# Recognition of a helical surface on an XkdN-like protein

An exposed isoleucine stands out on one helix of the XkdN-like protein from Brevibacillus, offering a branched, nonpolar side chain directly beside a lysine. A minibinder of 69 residues was modelled against this helix and the surface around it. All structures and binding effects described here were predicted by computation, and none was measured.

Target sequence: MTDDLLKALLDADKKPEKEVPLKRFGTFRIRALDDQEIEDSQERATFGKTVDQTKKALIMIQKATIEPDWSHPDLLAKYETQDPVKVVEKTLLPGERIKLVSEILDLSGYDIGTAVDQVKN

Starting binder sequence: SVEEAIRDAEEFVDRDVSRIPPDSPYVALLRQLFRDFRDYSLEYGVDEENLMDFLRYAMYFYLEYEKSQ

The two are predicted to dock like this:
Amino acid sequence: MTDDLLKALLDADKKPEKEVPLKRFGTFRIRALDDQEIEDSQERATFGKTVDQTKKALIMIQKATIEPDWSHPDLLAKYETQDPVKVVEKTLLPGERIKLVSEILDLSGYDIGTAVDQVKN
Amino acid sequence: SVEEAIRDAEEFVDRDVSRIPPDSPYVALLRQLFRDFRDYSLEYGVDEENLMDFLRYAMYFYLEYEKSQ
């Protein structure tokens, strides 16, 4: 095992962060989600036997966002809610949600490049 | 180009929808994702990254759907 590989393993950050530019708002900052956080998102979006995938995505965004603070009192007041997931839903355009989830999944280690090749083939 | 990206996304949707029961929750989700992608692309422009964002997002939920079969 090379010294470079060992150093990389020792320095690894399980919760890497990145910035995501959004045209309307400027820069968001997100972090990776671990397995438990993704499972919690699914559980909170499950009604009986059915998972609401849209709600799961909104919860994942709420959990992964470092900046902005979806619980900011002014945002909660604007949307007349105590639920930060509702703030995410009402603030973001659908394309912005697509962008953020895509970036969160990539940061969390989901390699979708092979899946994209399947679609093209 | 914007037109090519929208076409590629539409072909992806049409291909997957034809393989899945029409009352599946995934069909409704995939059609909604395509409408969102198209509307966003027309308003804000499309580049290769926007198409890749759509495909990554859609494929993730497709793979989740297959696991639940």
């Amino acid at each position: 095992m090379t010294d470079d590989l060992l150093k990389a393993l020792l320095d690894a950050d399980k919760k890497p962060e990145k910035e995501v530019p959004l045209k309307r708002f400027g820069t968001f900052r997100i972090r990776a989600l671990d397995d438990q956080e993704i499972e919690d998102s699914q559980e909170r979006a499950t009604f009986g036997k059915t998972v609401d995938q849209t709600k799961k995505a909104l919860i994942m965004i709420q959990k992964a966002t470092i900046e902005p603070d979806w619980s900011h009192p002014d945002l909660l007041a604007k949307y007349e809610t105590q639920d930060p997931v509702k703030v995410v839903e009402k603030t973001l355009l659908p394309g912005e949600r697509i962008k953020l989830v895509s970036e969160i999944l990539d940061l969390s280690g989901y390699d979708i490049g092979t899946a994209v090749d399947q679609v093209k083939n | 180009s914007v037109e090519e990206a929208i076409r590629d996304a539409e072909e992806f949707v049409d291909r997957d929808v034809s393989r899945i029961p029409p009352d599946s929750p995934y069909v409704a989700l995939l059609r909604q994702l395509f409408r969102d992608f198209r509307d966003y692309s027309l308003e804000y422009g499309v580049d290769e990254e926007n198409l890749m964002d759509f495909l990554r997002y859609a494929m993730y939920f497709y793979l989740e759907y297959e696991k639940s079969q």

In the starting model, that isoleucine, the target's Ile98, met side chains from the binder's second and third helices. The third helix also ran past the target's charged Lys99 and Glu103, and joined the first helix in covering a nonpolar stretch from Ile112 to Val119, near the target's C-terminus. Each round made one edit to the reference, meaning the best design up to that point.

## The surface around the target's Ile98

Round 1 changed the binder's Tyr57 to Asp, and the variant ranked far worse than the starting design. From the third helix, the tyrosine had rested against the target's Ile98 and Val101. With aspartate, no reliable binding arrangement was predicted. A short, charged side chain probably suited this spot poorly, since it would have to shed water without gaining a polar partner.

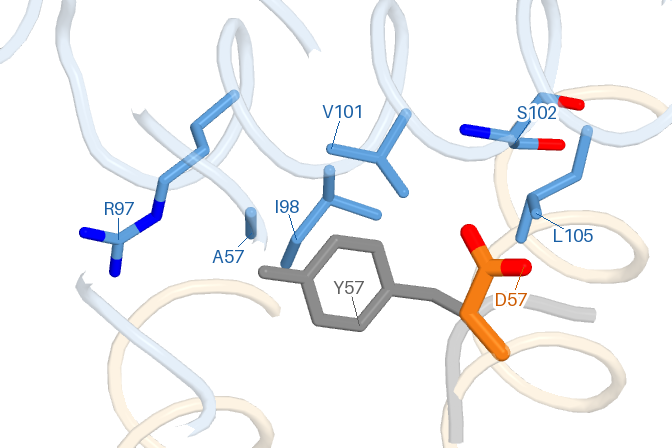
Binder Tyr57 to Asp, overlaid on the reference pose, with the old side chain in gray, the new one in orange and target residues including Ile98 and Val101 in blue. These views use one predicted model apiece and draw its polar contacts as dashes; the text counts only contacts that most of the models share.

In round 2, Phe37 to Trp in the binder's second helix left the ranking about the same. Both rings only grazed the target's Ile98, so the larger one added no evident contact. The starting design remained the reference.

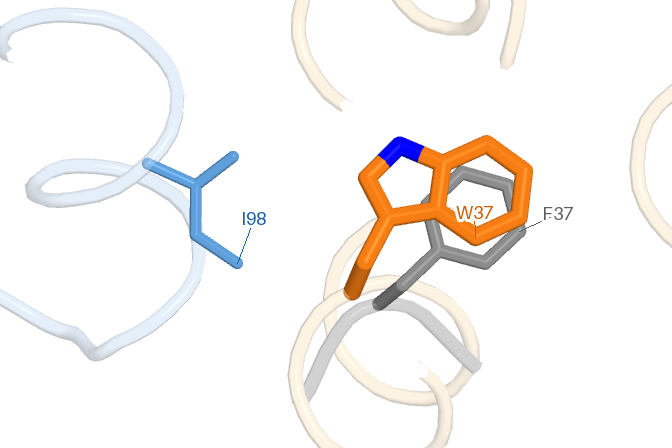
Binder Phe37 to Trp, beside the target's Ile98.

Round 3 changed the binder's Tyr57 to Met, which scored above the reference and was carried forward. Methionine kept the packing against the target's Ile98 and Val101 and also reached Ser102. Elsewhere, the target's Gln53 gained a hydrogen bond from binder Tyr26 and lost its contact with binder Phe61. Taken with the aspartate result, this suggested that position 57 needed nonpolar character, and that a flexible chain fitted better than a rigid ring.

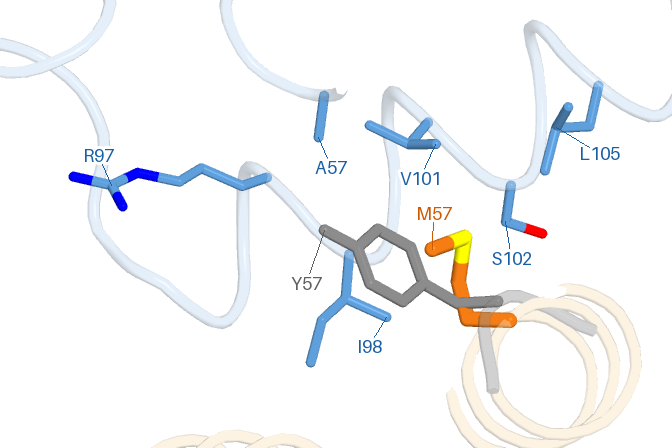
Binder Tyr57 to Met, with target residues including Ile98, Val101 and Ser102.

Asp36 to Ile, made in the binder's second helix in round 4, was computed to be highly unfavorable. The aspartate had lain against the target's Pro94, whereas the variant could not be placed on the target with confidence. That contact alone did not explain so large a loss, although a branched side chain may have been awkward to accommodate.

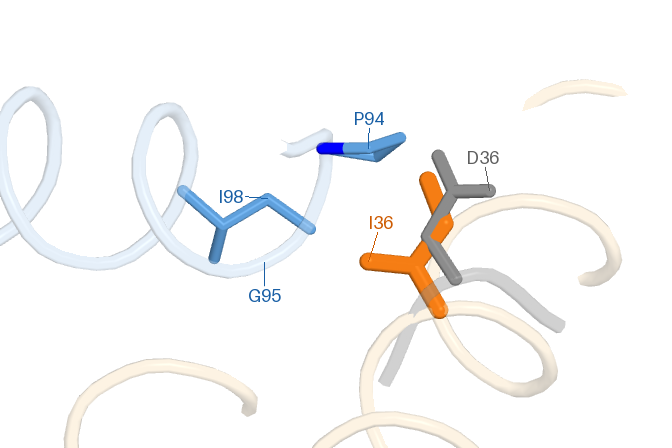
Binder Asp36 to Ile, near the target's Pro94, Gly95 and Ile98.

Round 5 changed Leu33 to Val in the same binder helix, and the design scored far below the reference. Leucine had pressed against the target's Ile98, but valine yielded no dependable complex. Being shorter and less inclined to form a helix, valine may have failed to cover the isoleucine.

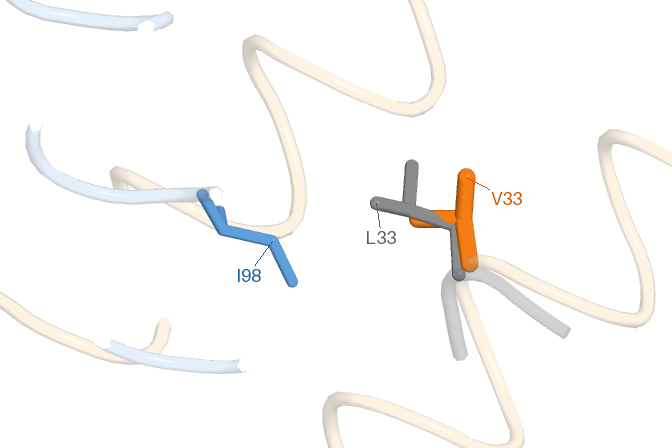
Binder Leu33 to Val, beside the target's Ile98.

In round 6, the binder's Leu33 to Phe also ranked far worse. Once more, a model with leucine against the target's Ile98 gave way to an uncertain placement. Because both a smaller and a larger nonpolar residue fared badly, the position appeared to depend on shape as well as hydrophobicity.

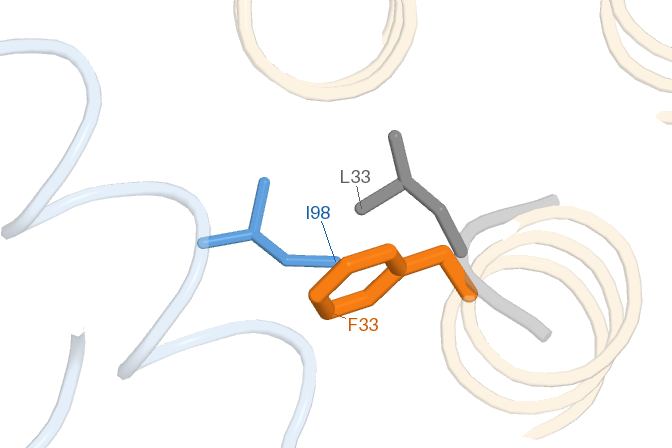
Binder Leu33 to Phe, beside the target's Ile98.

## The central patch and its flanks

Round 7 changed Asp8 to Glu in the binder's first helix, giving what was expected to be a weaker binder. Aspartate had only brushed the target's Val119, while the longer glutamate formed a salt bridge with Lys120. Other contacts appeared too, but binder Leu55 lost its packing on target Val119, and binder Met57 drew away from target Ser102. An exposed salt bridge competes with water, and this one may not have made up for the lost packing.

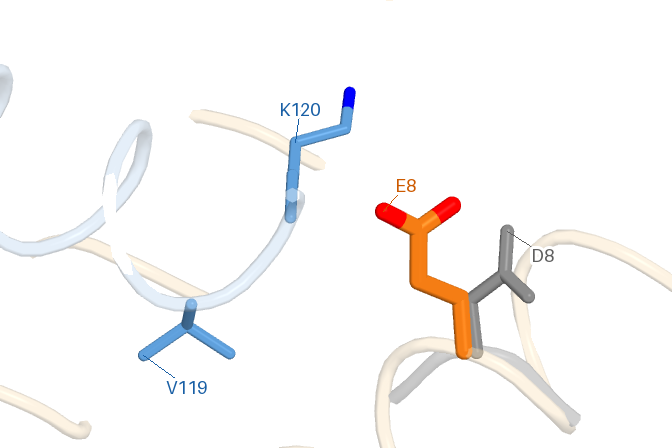
Binder Asp8 to Glu, with the target's Val119 and Lys120.

Tyr60 to Phe, in the binder's third helix, ranked far worse in round 8. The tyrosine had hydrogen-bonded to the target's Lys56 while its ring lay against Leu105 and Tyr110. Phenylalanine lacks only the hydroxyl, yet no convincing complex was predicted, which pointed to an important role for that polar group.

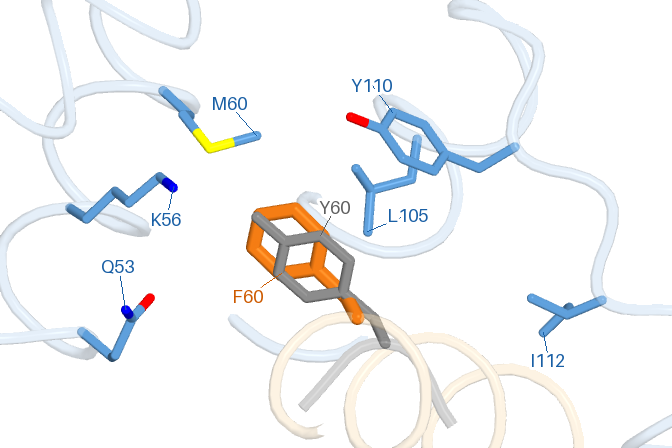
Binder Tyr60 to Phe, among target residues including Lys56, Leu105 and Tyr110.

Round 9 changed the binder's Leu33 to Gln and was computed to be strongly unfavorable. Glutamine made only glancing contact with the target's Ile98, where leucine had packed. Binder Phe54 came against the isoleucine, but evidently did not compensate. Alongside valine and phenylalanine, this polar replacement implied that both the shape and the nonpolar surface of leucine mattered.

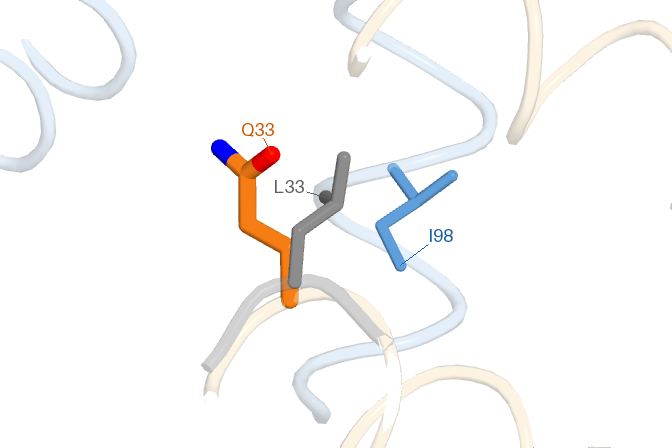
Binder Leu33 to Gln, beside the target's Ile98.

In round 10, Tyr40 to Arg in the binder's second helix scored far below the reference. The ring had lain on the target's Gly95, and the arginine variant had no well-defined position on the target. Glycine leaves the backbone exposed, and a flat ring probably covered it better than a flexible, charged chain could.

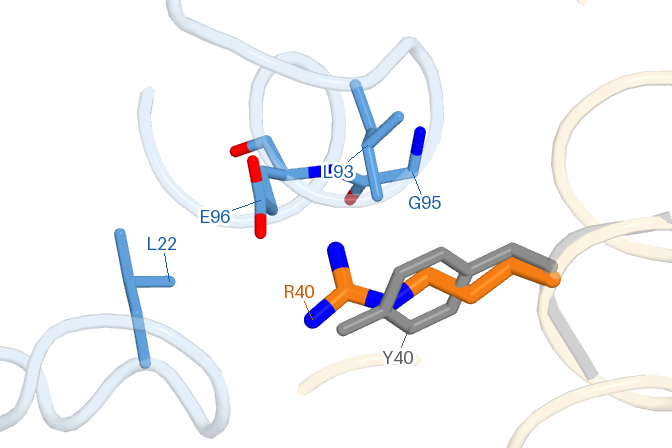
Binder Tyr40 to Arg, overlaid on the reference pose, with the target's Leu22, Leu93, Gly95 and Glu96.

Round 11 changed Gly45 to Arg in a binder loop, and the variant ranked worse. Glycine had made no steady target contact, and arginine scarcely reached the target's Lys23. Despite some new packing elsewhere, binder Met57 lost contact with target Ile98, and binder Tyr26 lost its hydrogen bond to target Gln53. The loop may have needed glycine's backbone freedom to position the adjoining helices.

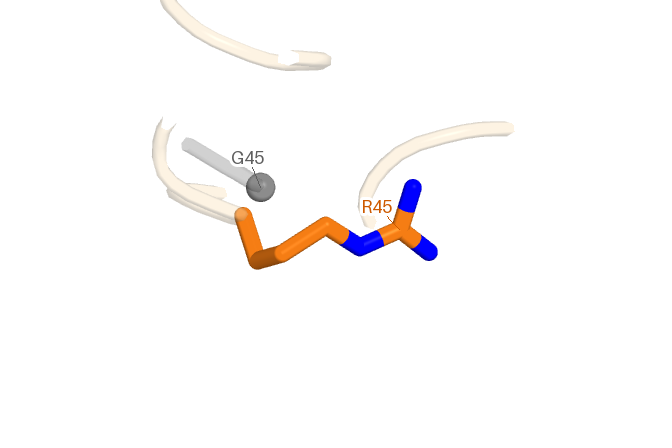
Binder Gly45 to Arg, with no target residue near enough to be drawn.

## The polar contacts and the helices behind them

Round 12 changed Asp53 to Gln in the binder's third helix; the design ranked far better and became the reference, with Met57 retained. Aspartate had formed a salt bridge with the target's Lys99 and a hydrogen bond to Ser102, but sat close to the like charge of Glu103. Glutamine hydrogen-bonded to both Lys99 and Glu103, and had a backbone hydrogen bond with Ser102. The target's Lys99 also gained contacts from binder Tyr40 and Asn50. A neutral amide can both donate and accept hydrogen bonds, so it probably served this mixed-charge patch while relieving the repulsion.

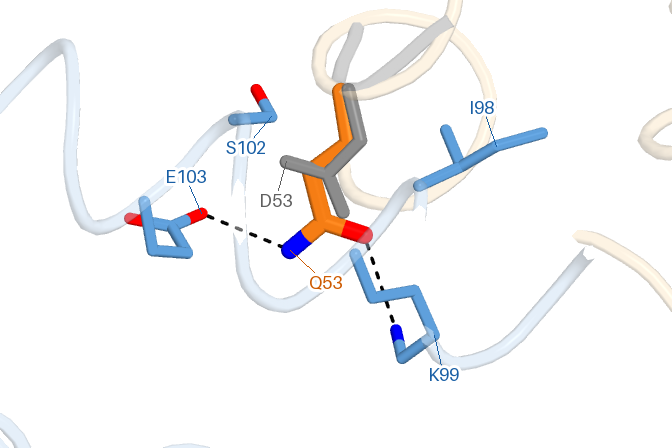
Binder Asp53 to Gln, with the target's Ile98, Lys99, Ser102 and Glu103.

With Ser41 to Thr in its second helix, the design of round 13 was expected to be a much weaker binder. Serine had no persistent contact with the target, yet threonine left the complex poorly defined. The interface contacts offered no explanation, though the added methyl group might have disturbed the binder's own packing.

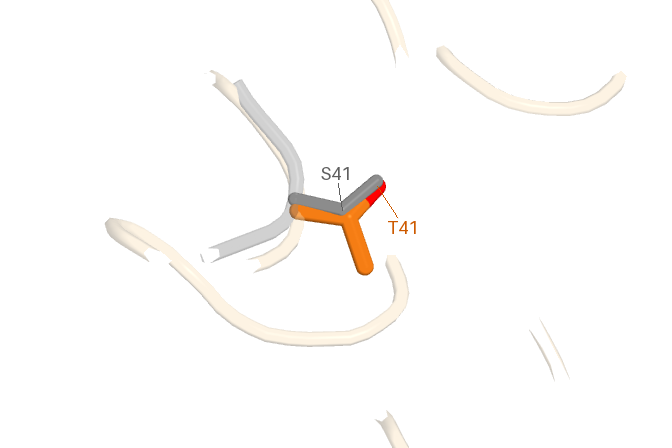
Binder Ser41 to Thr, overlaid on the reference pose, with no target residue near enough to be drawn.

In round 14, the binder's Tyr60 to Lys ranked far worse. Tyrosine had bonded to the target's Lys56 and packed against Leu105, Tyr110 and Ile112, whereas lysine gave no trustworthy arrangement. The edit removed the ring and would have brought a positive charge near the target's lysine. Together with the phenylalanine result, it suggested a need for a ring bearing a hydrogen-bond acceptor.

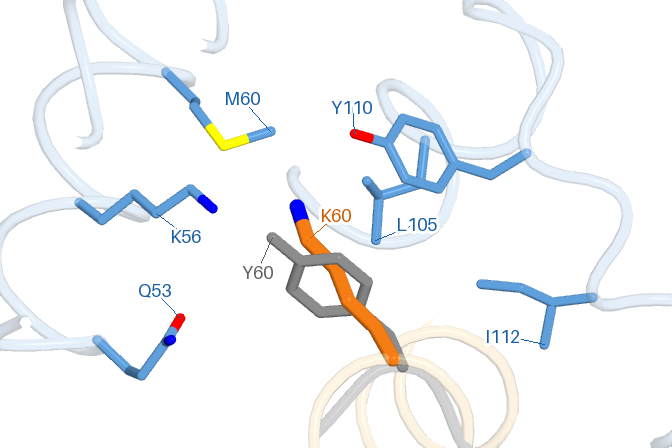
Binder Tyr60 to Lys, overlaid on the reference pose, with target residues including Lys56, Leu105, Tyr110 and Ile112.

## The target's C-terminal helix and the charged margins

Round 15 changed Asp16 to Leu in the binder's first helix, an edit that was computed to be favorable and joined Met57 and Gln53 in the reference. Aspartate had made no lasting target contact, while leucine settled against Val119. Binder Phe12 gained packing on the target's Val116 and Lys120, and binder Arg15 bonded to the backbone of Val119. Some hydrogen bonds to the target's Lys99 and Ser102 were lost, but fuller coverage of the nonpolar stretch apparently outweighed them.

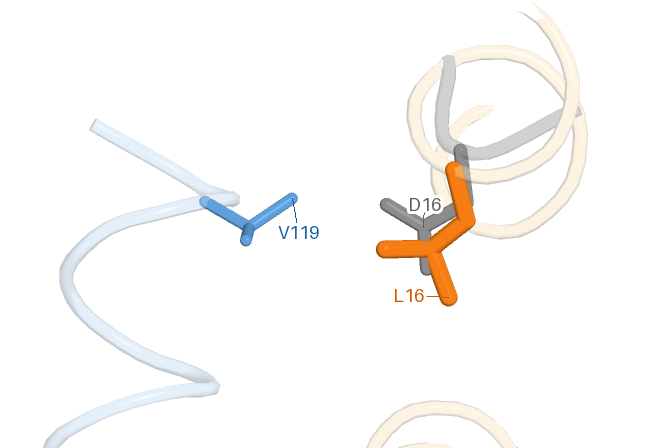
Binder Asp16 to Leu, beside the target's Val119.

Round 16 changed the binder's Gln53 to Asp, and the variant scored below the reference. The salt bridge with the target's Lys99 returned, but the hydrogen bond to Glu103 gave way to a close approach of like charges. Binder Arg56 also lost its salt bridge to that glutamate, and binder Tyr40 its packing on the lysine. This supported the inference that a neutral amide suited the patch better, and glutamine stayed.

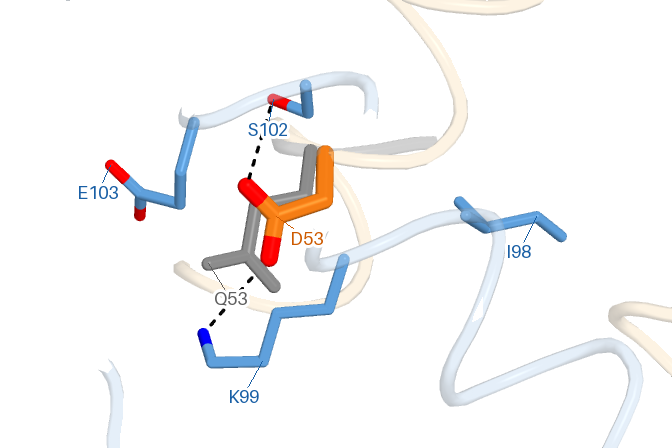
Binder Gln53 to Asp, with the target's Ile98, Lys99, Ser102 and Glu103.

Met59 to Ala, in the binder's third helix, ranked worse in round 17. Methionine had stretched across the target's Ile112, Ala115, Val116 and Val119, while alanine reached only Ala115. Binder Arg19 and Leu63 picked up contacts on this stretch, but these seemingly could not replace the long nonpolar side chain.

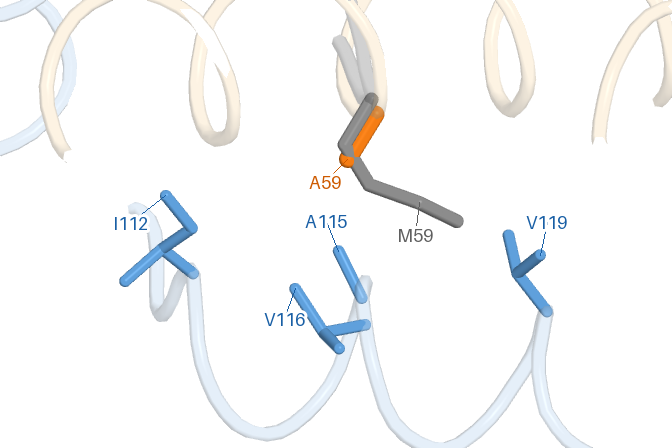
Binder Met59 to Ala, with the target's Ile112, Ala115, Val116 and Val119.

In round 18, Asn50 to Asp in the same binder helix scored about level with the reference and was not kept. Asparagine had only skimmed the target's Lys99, whereas aspartate formed a salt bridge with it, and binder Gln53 regained its hydrogen bond to that lysine. The cost of drawing charged groups out of water may have cancelled the attraction.

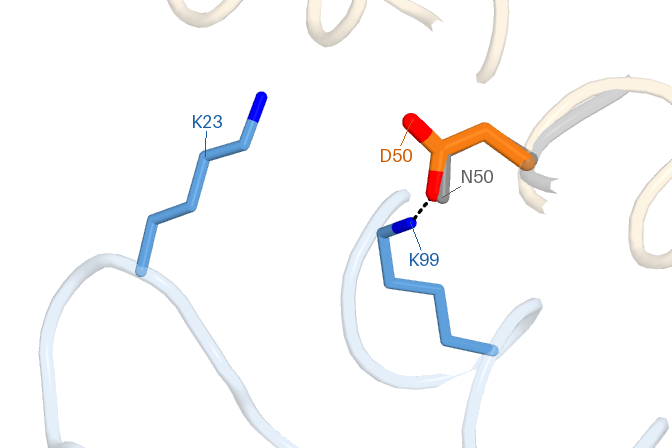
Binder Asn50 to Asp, with the target's Lys23 and Lys99.

Round 19 changed Tyr44 to Trp in the binder's second helix and was computed to be roughly neutral, so tyrosine remained. Both residues packed against the target's Lys23 and Arg24 and made a backbone hydrogen bond with Lys23, although tryptophan lost the contact with Leu93. Either ring appeared adequate against this target loop.

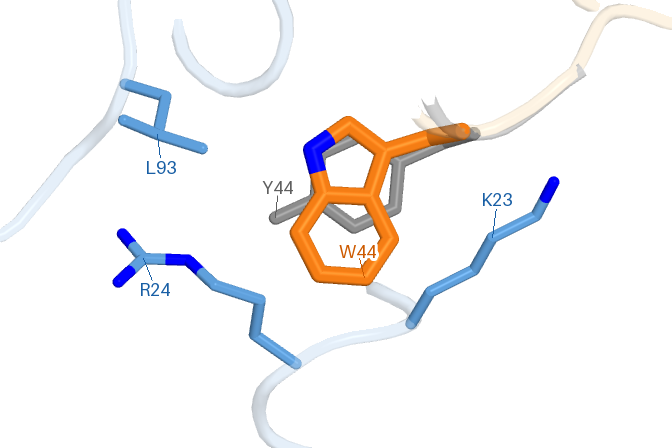
Binder Tyr44 to Trp, with the target's Lys23, Arg24 and Leu93.

## The interface as a whole

The best design was the reference established in round 15, which carried Tyr57 to Met, Asp53 to Gln and Asp16 to Leu. It ranked far better than the start, and its interface was predicted with confidence.

Final binder sequence: SVEEAIRDAEEFVDRLVSRIPPDSPYVALLRQLFRDFRDYSLEYGVDEENLMQFLRMAMYFYLEYEKSQ

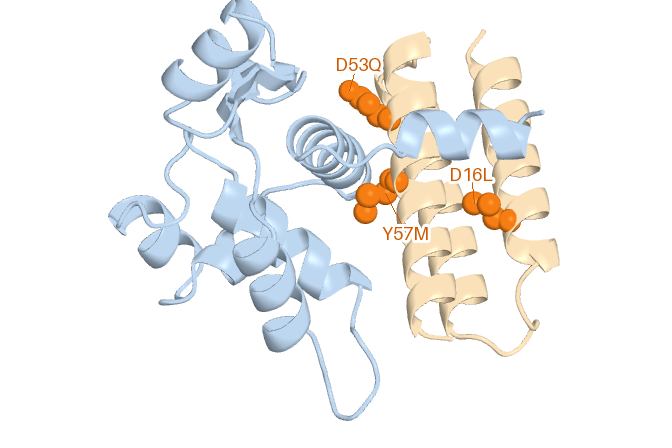
The whole final complex, with the target in pale blue, the binder in pale orange and the side chains that differ from the start as orange spheres.

The predictions favored a binder that covered two nonpolar areas with well-fitted side chains. Around the target's Ile98 and Val101, this meant leucine at binder position 33 and flexible methionine at 57. Along the target's Ile112 to Val119, it meant a long nonpolar residue at binder position 59 and leucine at 16. Among the binder's other contacts, the predictions preferred a neutral amide at 53 facing the target's Lys99 and Glu103, a tyrosine at 60 with its hydroxyl toward the target's Lys56, and tyrosine over arginine at 40. Binder position 44 accepted either tyrosine or tryptophan.

The computed rankings argued against an acid at binder positions 53 or 57, a change of shape or polarity at 33, and truncation at 59. They also favored keeping the binder's Asp36, Ser41 and Gly45 over the replacements tried, despite their limited or absent target contacts. Added salt bridges at the margins brought no predicted gain, whereas fitted nonpolar packing and a neutral partner for the target's mixed charges did.